Scientist: An arginine projects from a helix of our target, a bacterial VOC domain-containing protein, beside a nonpolar patch. The target reads: MTQSFDTLLRQYENGTLTRRQLLGAMMALALPATAGAQADRTGIRARSLNHVNVGVSDVGRSETFYRNLLGLPARRYIVGDAYALDFPDGGLISLCPTEGGNCSLTAGNAVAGEIDHFGVGVENFDAERVASQLEDAGVEGVSQAGSTSVIVPDPDGLIVQLSAVTEQFEGTPPNRNC

The starting minibinder reads: SKEIEKKVKKKVKKMMKEIDKKMGGKNTPSVQLLKRVIKKMIREDPNISDLYLLMAINIFAKNQ

Co-folded model of the target and the binder:
Amino acid sequence: MTQSFDTLLRQYENGTLTRRQLLGAMMALALPATAGAQADRTGIRARSLNHVNVGVSDVGRSETFYRNLLGLPARRYIVGDAYALDFPDGGLISLCPTEGGNCSLTAGNAVAGEIDHFGVGVENFDAERVASQLEDAGVEGVSQAGSTSVIVPDPDGLIVQLSAVTEQFEGTPPNRNC
Amino acid sequence: SKEIEKKVKKKVKKMMKEIDKKMGGKNTPSVQLLKRVIKKMIREDPNISDLYLLMAINIFAKNQ
């Protein structure tokens, strides 16, 4: 029996699908409609795994694990009230707290023990150009996050964040004295 | 709380405006269903990502 968007939306509404499952199912339904086109090459060249964003219930506890057992450096504040553990040779793990963060791209709150999304570093990144290249290639669900990244769901609804290879996602901590 | 209610109302208004924009103001039964589901998502999780909602809306709208 062929699924429709209405059917998928009702399945989410009745609890049969989670939000991630709904997005993935919508992508699967939409992709077959465009599958008859010639496979498109966008000109986008991925060069690195920039980061993996993981939901954590206690940033300090997670930091201690990675520092003491894996030798990563001390946490660095980044956008979304998250914290980066930088790899010396490039890439980072971003610790996205389940409380008080604005760093989940799949839900309002990160889920402890789950990967929220991952980042791909793109050669010669420009957010408007990359978004246009994806849209021109027929990619569904393309969104820009400011000038630093483009967000797309993969065919299963996993969120992929495209950025410059060197993007560090530096943020300014909130002013706690005001 | 009042702050949560205000946040929910603001996000619901924003997303309803985005749906209307993408659908050219059409209000079919399918669009009404989308609006109801988006409202449910926001009410259940007031901190839900705007980007997630926009991705779902864009996929729906492009394939109507």

How do they meet?

Colleague: Every structure and binding effect here is computed, not measured. The binder's second helix lies along target Leu9, Tyr12 and Glu13, and the following loop meets that arginine, Arg19. Its third helix runs between the target's helices and strands.

Scientist: Describe how the binder fares with Leu51Ser and Asn63His. Both are in its third helix, where Leu51 grazes target Ile151 and Asn63 rests on target Phe5 and Ala30.

Colleague: It is predicted to bind more tightly and becomes the baseline. Ser51 settles against Ile151. His63 keeps both neighbours and adds a hydrogen bond to target Glu140. Either change could be responsible.

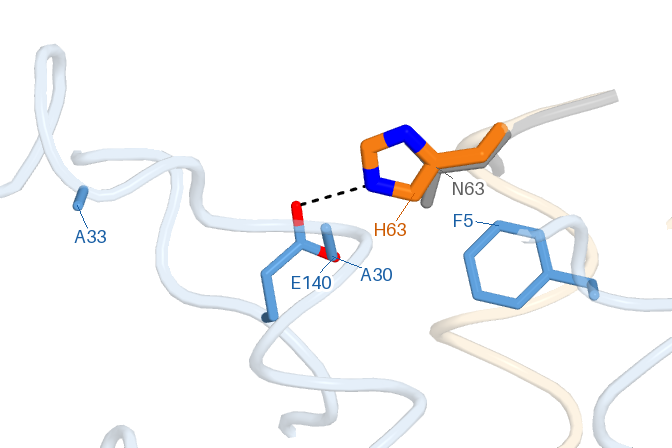
Asn63His near target Phe5, Ala30 and Glu140, with the old side chain gray, the new orange and target residues blue. These views use one predicted model apiece and draw its polar contacts as dashes; some don't hold up in repeat predictions, and the text doesn't count them.

Scientist: Are Ser49Tyr and Ser51Glu good or bad news? Loop residue Ser49 hydrogen-bonds to the backbone of target Leu105, and Ser51 touches target Ile151.

Colleague: Bad news for predicted binding. Neither replacement holds a steady contact, perhaps because larger side chains fit poorly here.

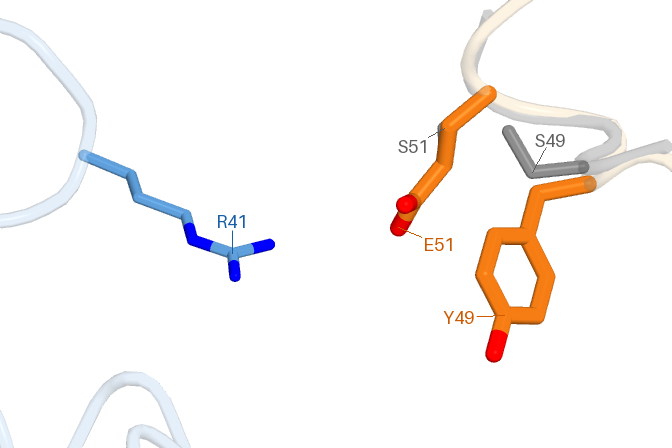
Ser49Tyr and Ser51Glu with target Arg41, the old binder overlaid on the new pose.

Scientist: Leu34, in the second helix, leans on target Leu9. Does Leu34Phe strengthen or weaken the complex?

Colleague: The prediction is far weaker, with no reliable binding arrangement. The rigid ring may be too bulky.

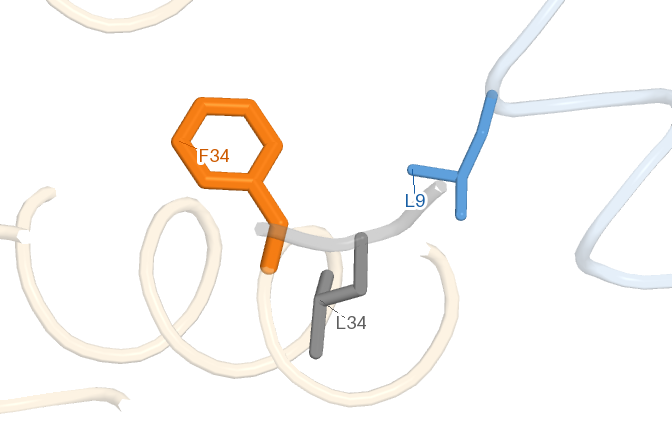
Leu34Phe near target Leu9, overlaid on the earlier pose.

Scientist: How does the Asn47His and Met55Gln variant compare? Asn47 skims the target loop around Gly108, while Met55 nestles among target Leu23, Gly141, Ile151 and Pro153.

Colleague: It is expected to bind more weakly. Both new residues make only glancing contact. A polar amide probably suits methionine's greasy pocket poorly, though His47 may contribute.

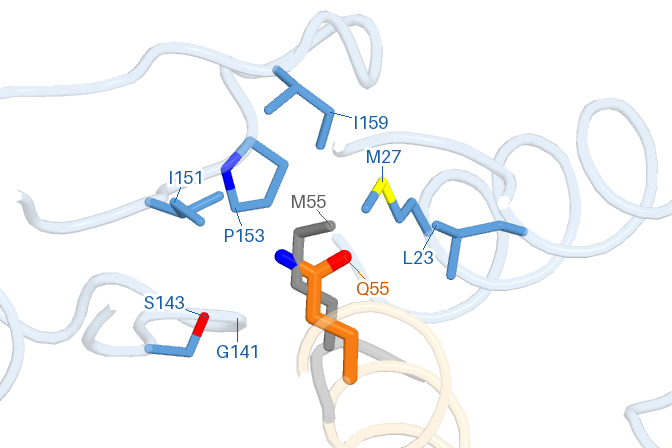
Met55Gln among target Leu23, Ile151 and Pro153.

Scientist: What about Met55Ile with Ala56Val? Met55 occupies that pocket, and Ala56 hardly reaches target Leu23 and Met26.

Colleague: Good news in the prediction, and this becomes the baseline. Ile55 keeps the pocket's main contacts, and Val56 now presses on Met26. The branched side chains may fit more snugly, but their effects can't be separated.

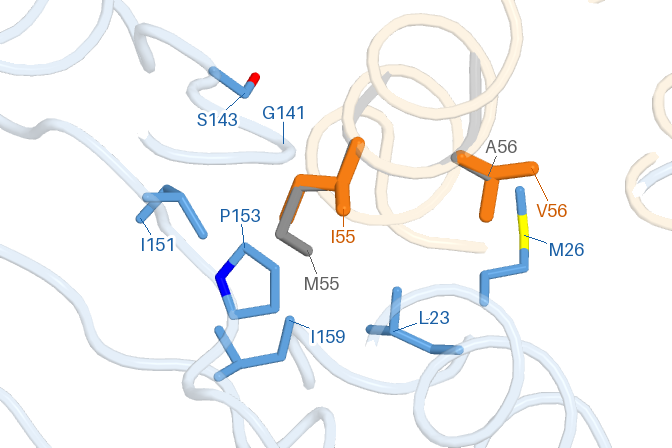
Met55Ile and Ala56Val beside target Leu23, Met26 and Ile151.

Scientist: On this baseline, does Leu34Phe strengthen or weaken things? Leu34 still touches target Leu9.

Colleague: It weakens the modelled complex. This time the ring rests on Leu9 but finds no additional partner, and binder Glu44 loses a hydrogen bond to target Tyr12. Leucine seems the better shape in both backgrounds.

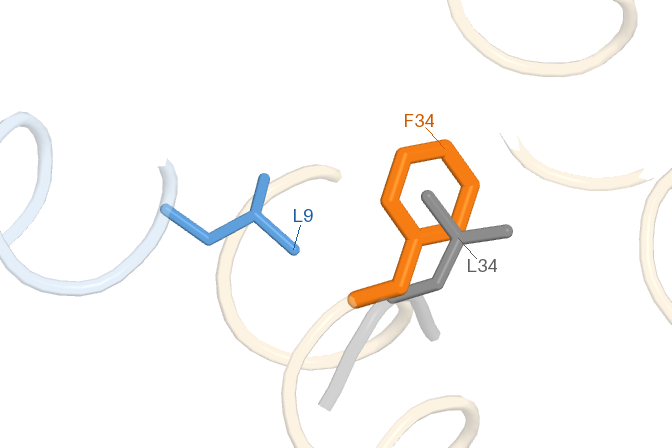
Leu34Phe against target Leu9.

Scientist: Describe His63Val. The histidine touches target Phe5 and Ala30 and hydrogen-bonds to Glu140.

Colleague: Predicted binding is weaker. Valine keeps only Phe5. Being short and nonpolar, it probably can't span these residues, and it has no side-chain donor for Glu140.

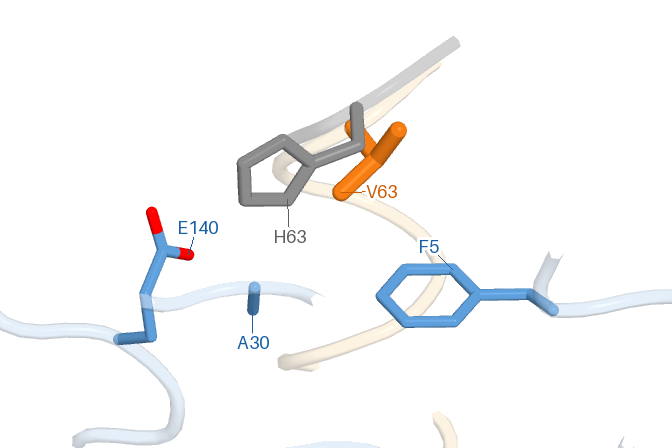
His63Val with target Phe5, Ala30 and Glu140.

Scientist: And Asn47Ser, where the loop asparagine now lies against target Gly108?

Colleague: Bad news for computed binding. Serine only brushes the target loop, so its shorter reach may matter, even though binder Ile48 picks up Gly108.

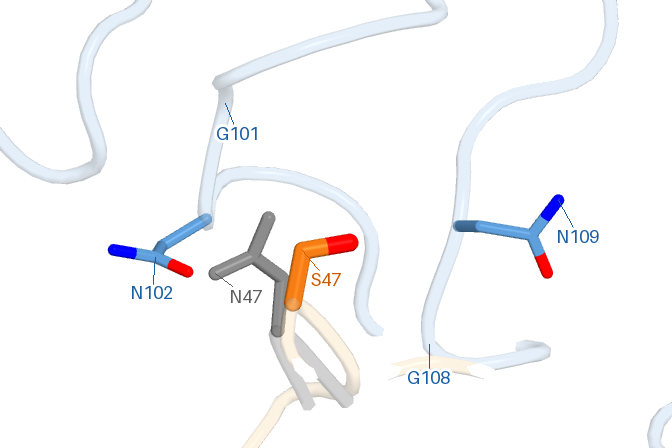
Asn47Ser near target Asn102 and Gly108.

Scientist: Leu54, in the third helix, scarcely meets target Ser143. Which way does Leu54Asn move the complex?

Colleague: The prediction strengthens, making this the baseline. Asn54 is just as peripheral, so the contacts don't explain the gain. A polar side chain may simply suit an exposed edge.

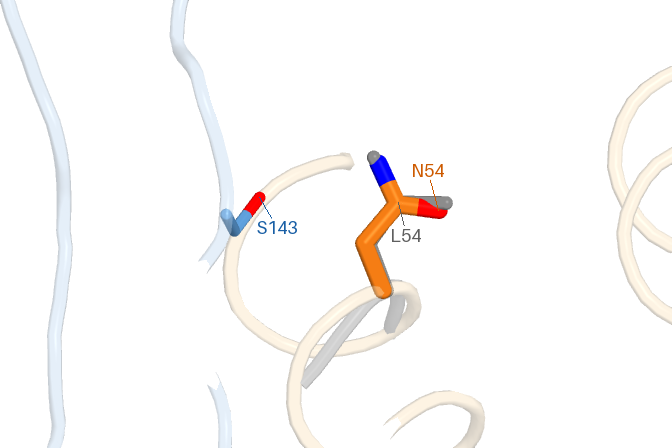
Leu54Asn beside target Ser143.

Scientist: How does Ser51Pro compare, given that the serine sits on target Ile151?

Colleague: It is predicted to bind about as well, so serine stays. Proline keeps Ile151 and adds target Ala145 and a backbone hydrogen bond to Ser143, while binder Ser49 loses target Leu105. Proline is often tolerated near the start of a helix, as here.

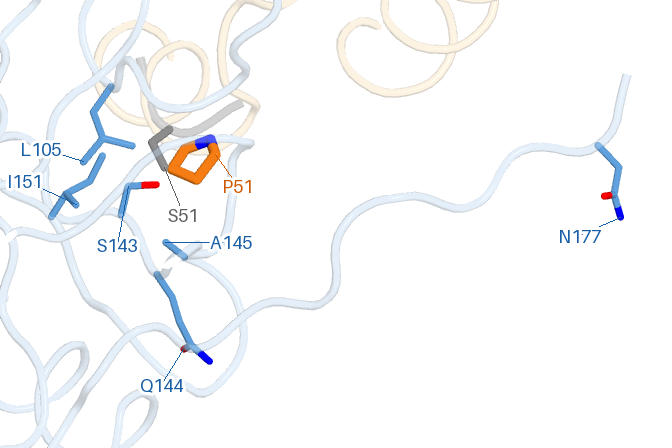
Ser51Pro near target Ser143, Ala145 and Ile151.

Scientist: Glu44, ending the second helix, hydrogen-bonds to target Tyr12. Is Glu44Ser good or bad news?

Colleague: Neither, in the prediction, and glutamate stays. Serine makes no lasting contact, suggesting that the bond is worth little, perhaps because water competes for it.

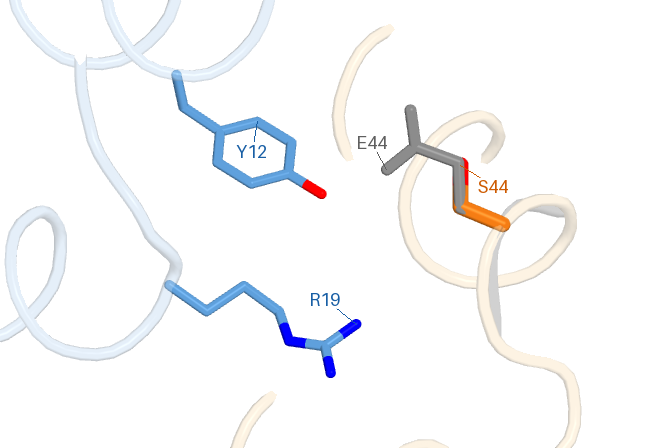
Glu44Ser near target Tyr12 and Arg19.

Scientist: What do Asp50Phe and Phe60Trp do to the complex? In the third helix, Asp50 touches target Asn177 and Phe60 touches target Leu9.

Colleague: They weaken it greatly in the model, leaving no trustworthy pose. Both add bulk and one removes a charge, but either could be the cause.

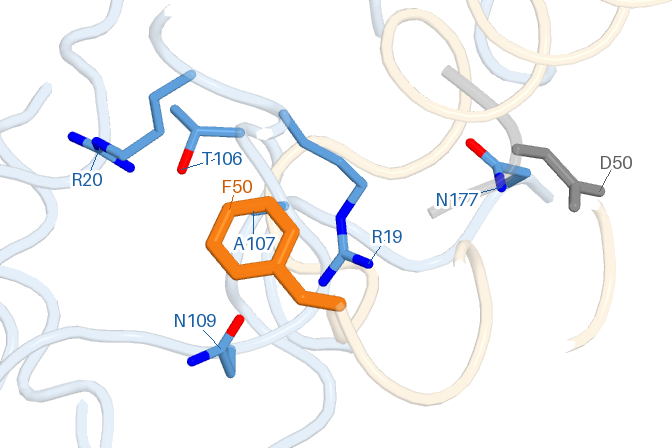
Asp50Phe near target Arg19, Arg20 and Asn177, overlaid on the earlier pose.

Scientist: Describe Ile55Ala. Isoleucine contacts target Leu23, Gly141, Ile151 and Pro153.

Colleague: It is expected to bind more weakly. Alanine hardly reaches the pocket walls. With only one change, this suggests that the site needs enough bulk as well as nonpolar character.

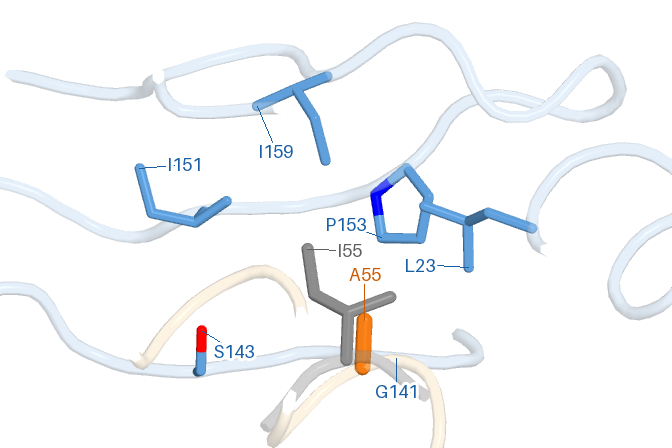
Ile55Ala among target Leu23, Gly141, Ile151 and Pro153.

Scientist: What is the news on Ser51Asn, replacing the serine against target Ile151?

Colleague: Bad, by the prediction. Asparagine still touches Ile151, so the contacts give no clear reason. Together with the serine and proline results, it hints that compact residues fit best.

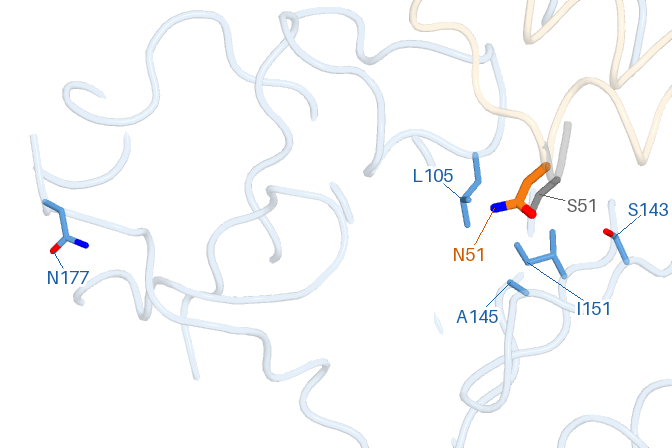
Ser51Asn near target Ser143 and Ile151.

Scientist: Loop residue Ile48 rests on target Arg19. Does Ile48Tyr strengthen or weaken the complex?

Colleague: Neither, as modelled, so isoleucine remains. Tyrosine keeps Arg19 and adds target Ala107 and Gly108, while Arg19's salt bridge switches from binder Asp45 to Glu44. More contact need not mean a better design.

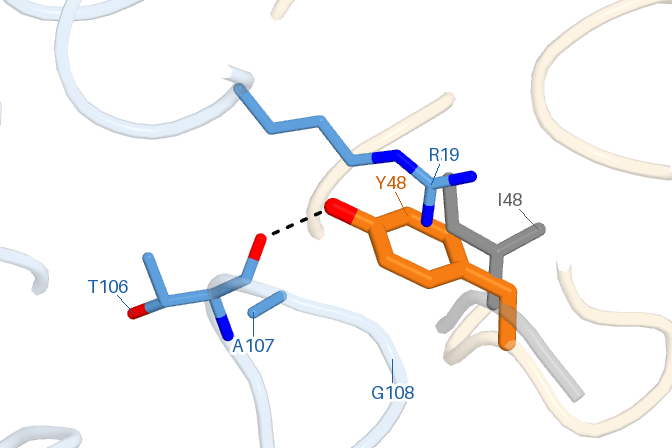
Ile48Tyr with target Arg19, Ala107 and Gly108.

Scientist: How does Arg36Tyr with Tyr52Ile compare? Arg36 forms a salt bridge with target Glu13. Tyr52 touches target Arg19, Leu23 and Thr106 and hydrogen-bonds to Arg19's backbone.

Colleague: Predicted binding is far weaker, and no dependable pose emerges. The variant gives up both a charge pair and an aromatic ring with its hydroxyl, so either loss could be decisive.

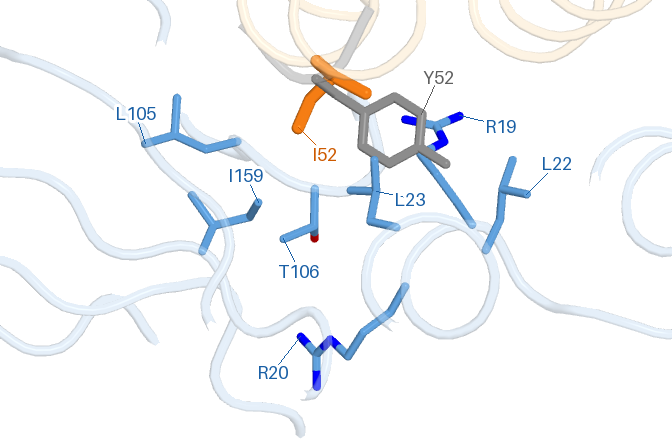
Tyr52Ile near target Arg19, Leu23 and Thr106.

Scientist: Are Asn47His and His63Ile good or bad news? Asn47 grazes target Asn102 and Gly108, and His63 links target Phe5, Ala30 and Glu140.

Colleague: Very bad news for predicted binding. His47 remains marginal. Ile63 keeps Phe5 and Ala30 but loses Glu140, and binder Lys62 loses its hydrogen bond to target Gly138's backbone. As with valine, the missing Glu140 bond is a plausible cause, though His47 may share the blame.

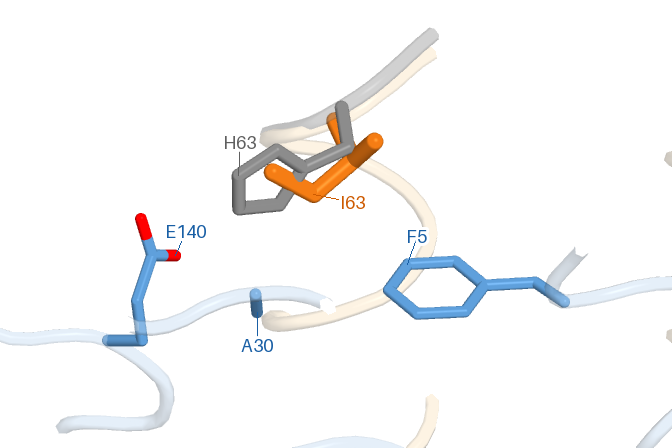
His63Ile with target Phe5, Ala30 and Glu140.

Scientist: Do Leu33Val and Ile55Asn strengthen or weaken the complex? Leu33, in the second helix, covers target Asp6, Leu9 and Arg10, and Ile55 fills the pocket by target Leu23.

Colleague: They weaken it sharply in the prediction. Val33 loses Asp6, Asn55 retains only Leu23, and binder Asn58 loses its hydrogen bond to target Val142's backbone. An amide again appears ill-suited to the pocket, although the shorter Val33 may also matter.

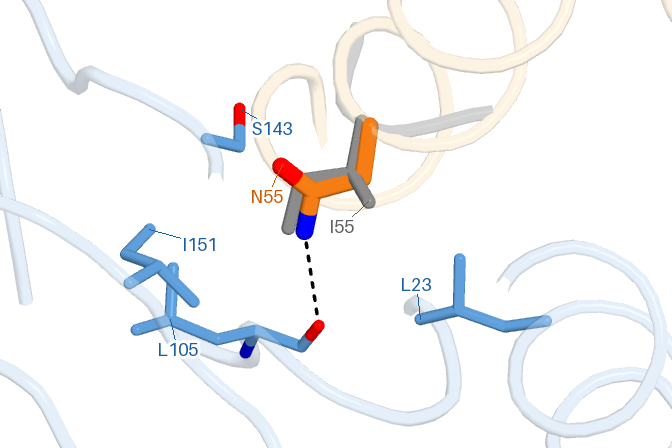
Ile55Asn near target Leu23 and Ile151, the old binder overlaid on the new pose.

Scientist: Which design comes out best?

Colleague: The one carrying Leu51Ser, Leu54Asn, Met55Ile, Ala56Val and Asn63His, predicted to bind far better than the start, with a confidently modelled interface: SKEIEKKVKKKVKKMMKEIDKKMGGKNTPSVQLLKRVIKKMIREDPNISDSYLNIVINIFAKHQ

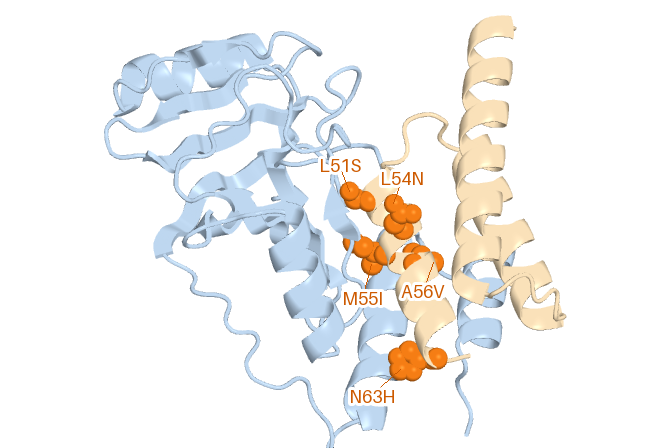
The final complex, with the target pale blue, the binder pale orange and the changed side chains as orange spheres.

Scientist: So what does this target want from a binder?

Colleague: The predictions favor a nonpolar core with polar contacts around it. In the binder, that means a substantial hydrophobic residue such as Ile55 between target Leu23 and Ile151, leucine at 34 against target Leu9, and His63 reaching target Glu140. They also favor serine or proline at 51, and asparagine at 47 and 54.

Binder Leu33, Tyr52, Val56 and Phe60 add packing, and Arg36 pairs with target Glu13, but these were changed only alongside other residues. Binder Ile59 against target Phe5 and Met26, and Asp45 paired with target Arg19, complete the main contacts without having been varied. Positions 44 and 48 tolerate the replacements tried.

The predictions argue against phenylalanine at 34, asparagine at 51, alanine at 55 and valine at 63. Less certainly, they also discourage amides at 55 and isoleucine at 63.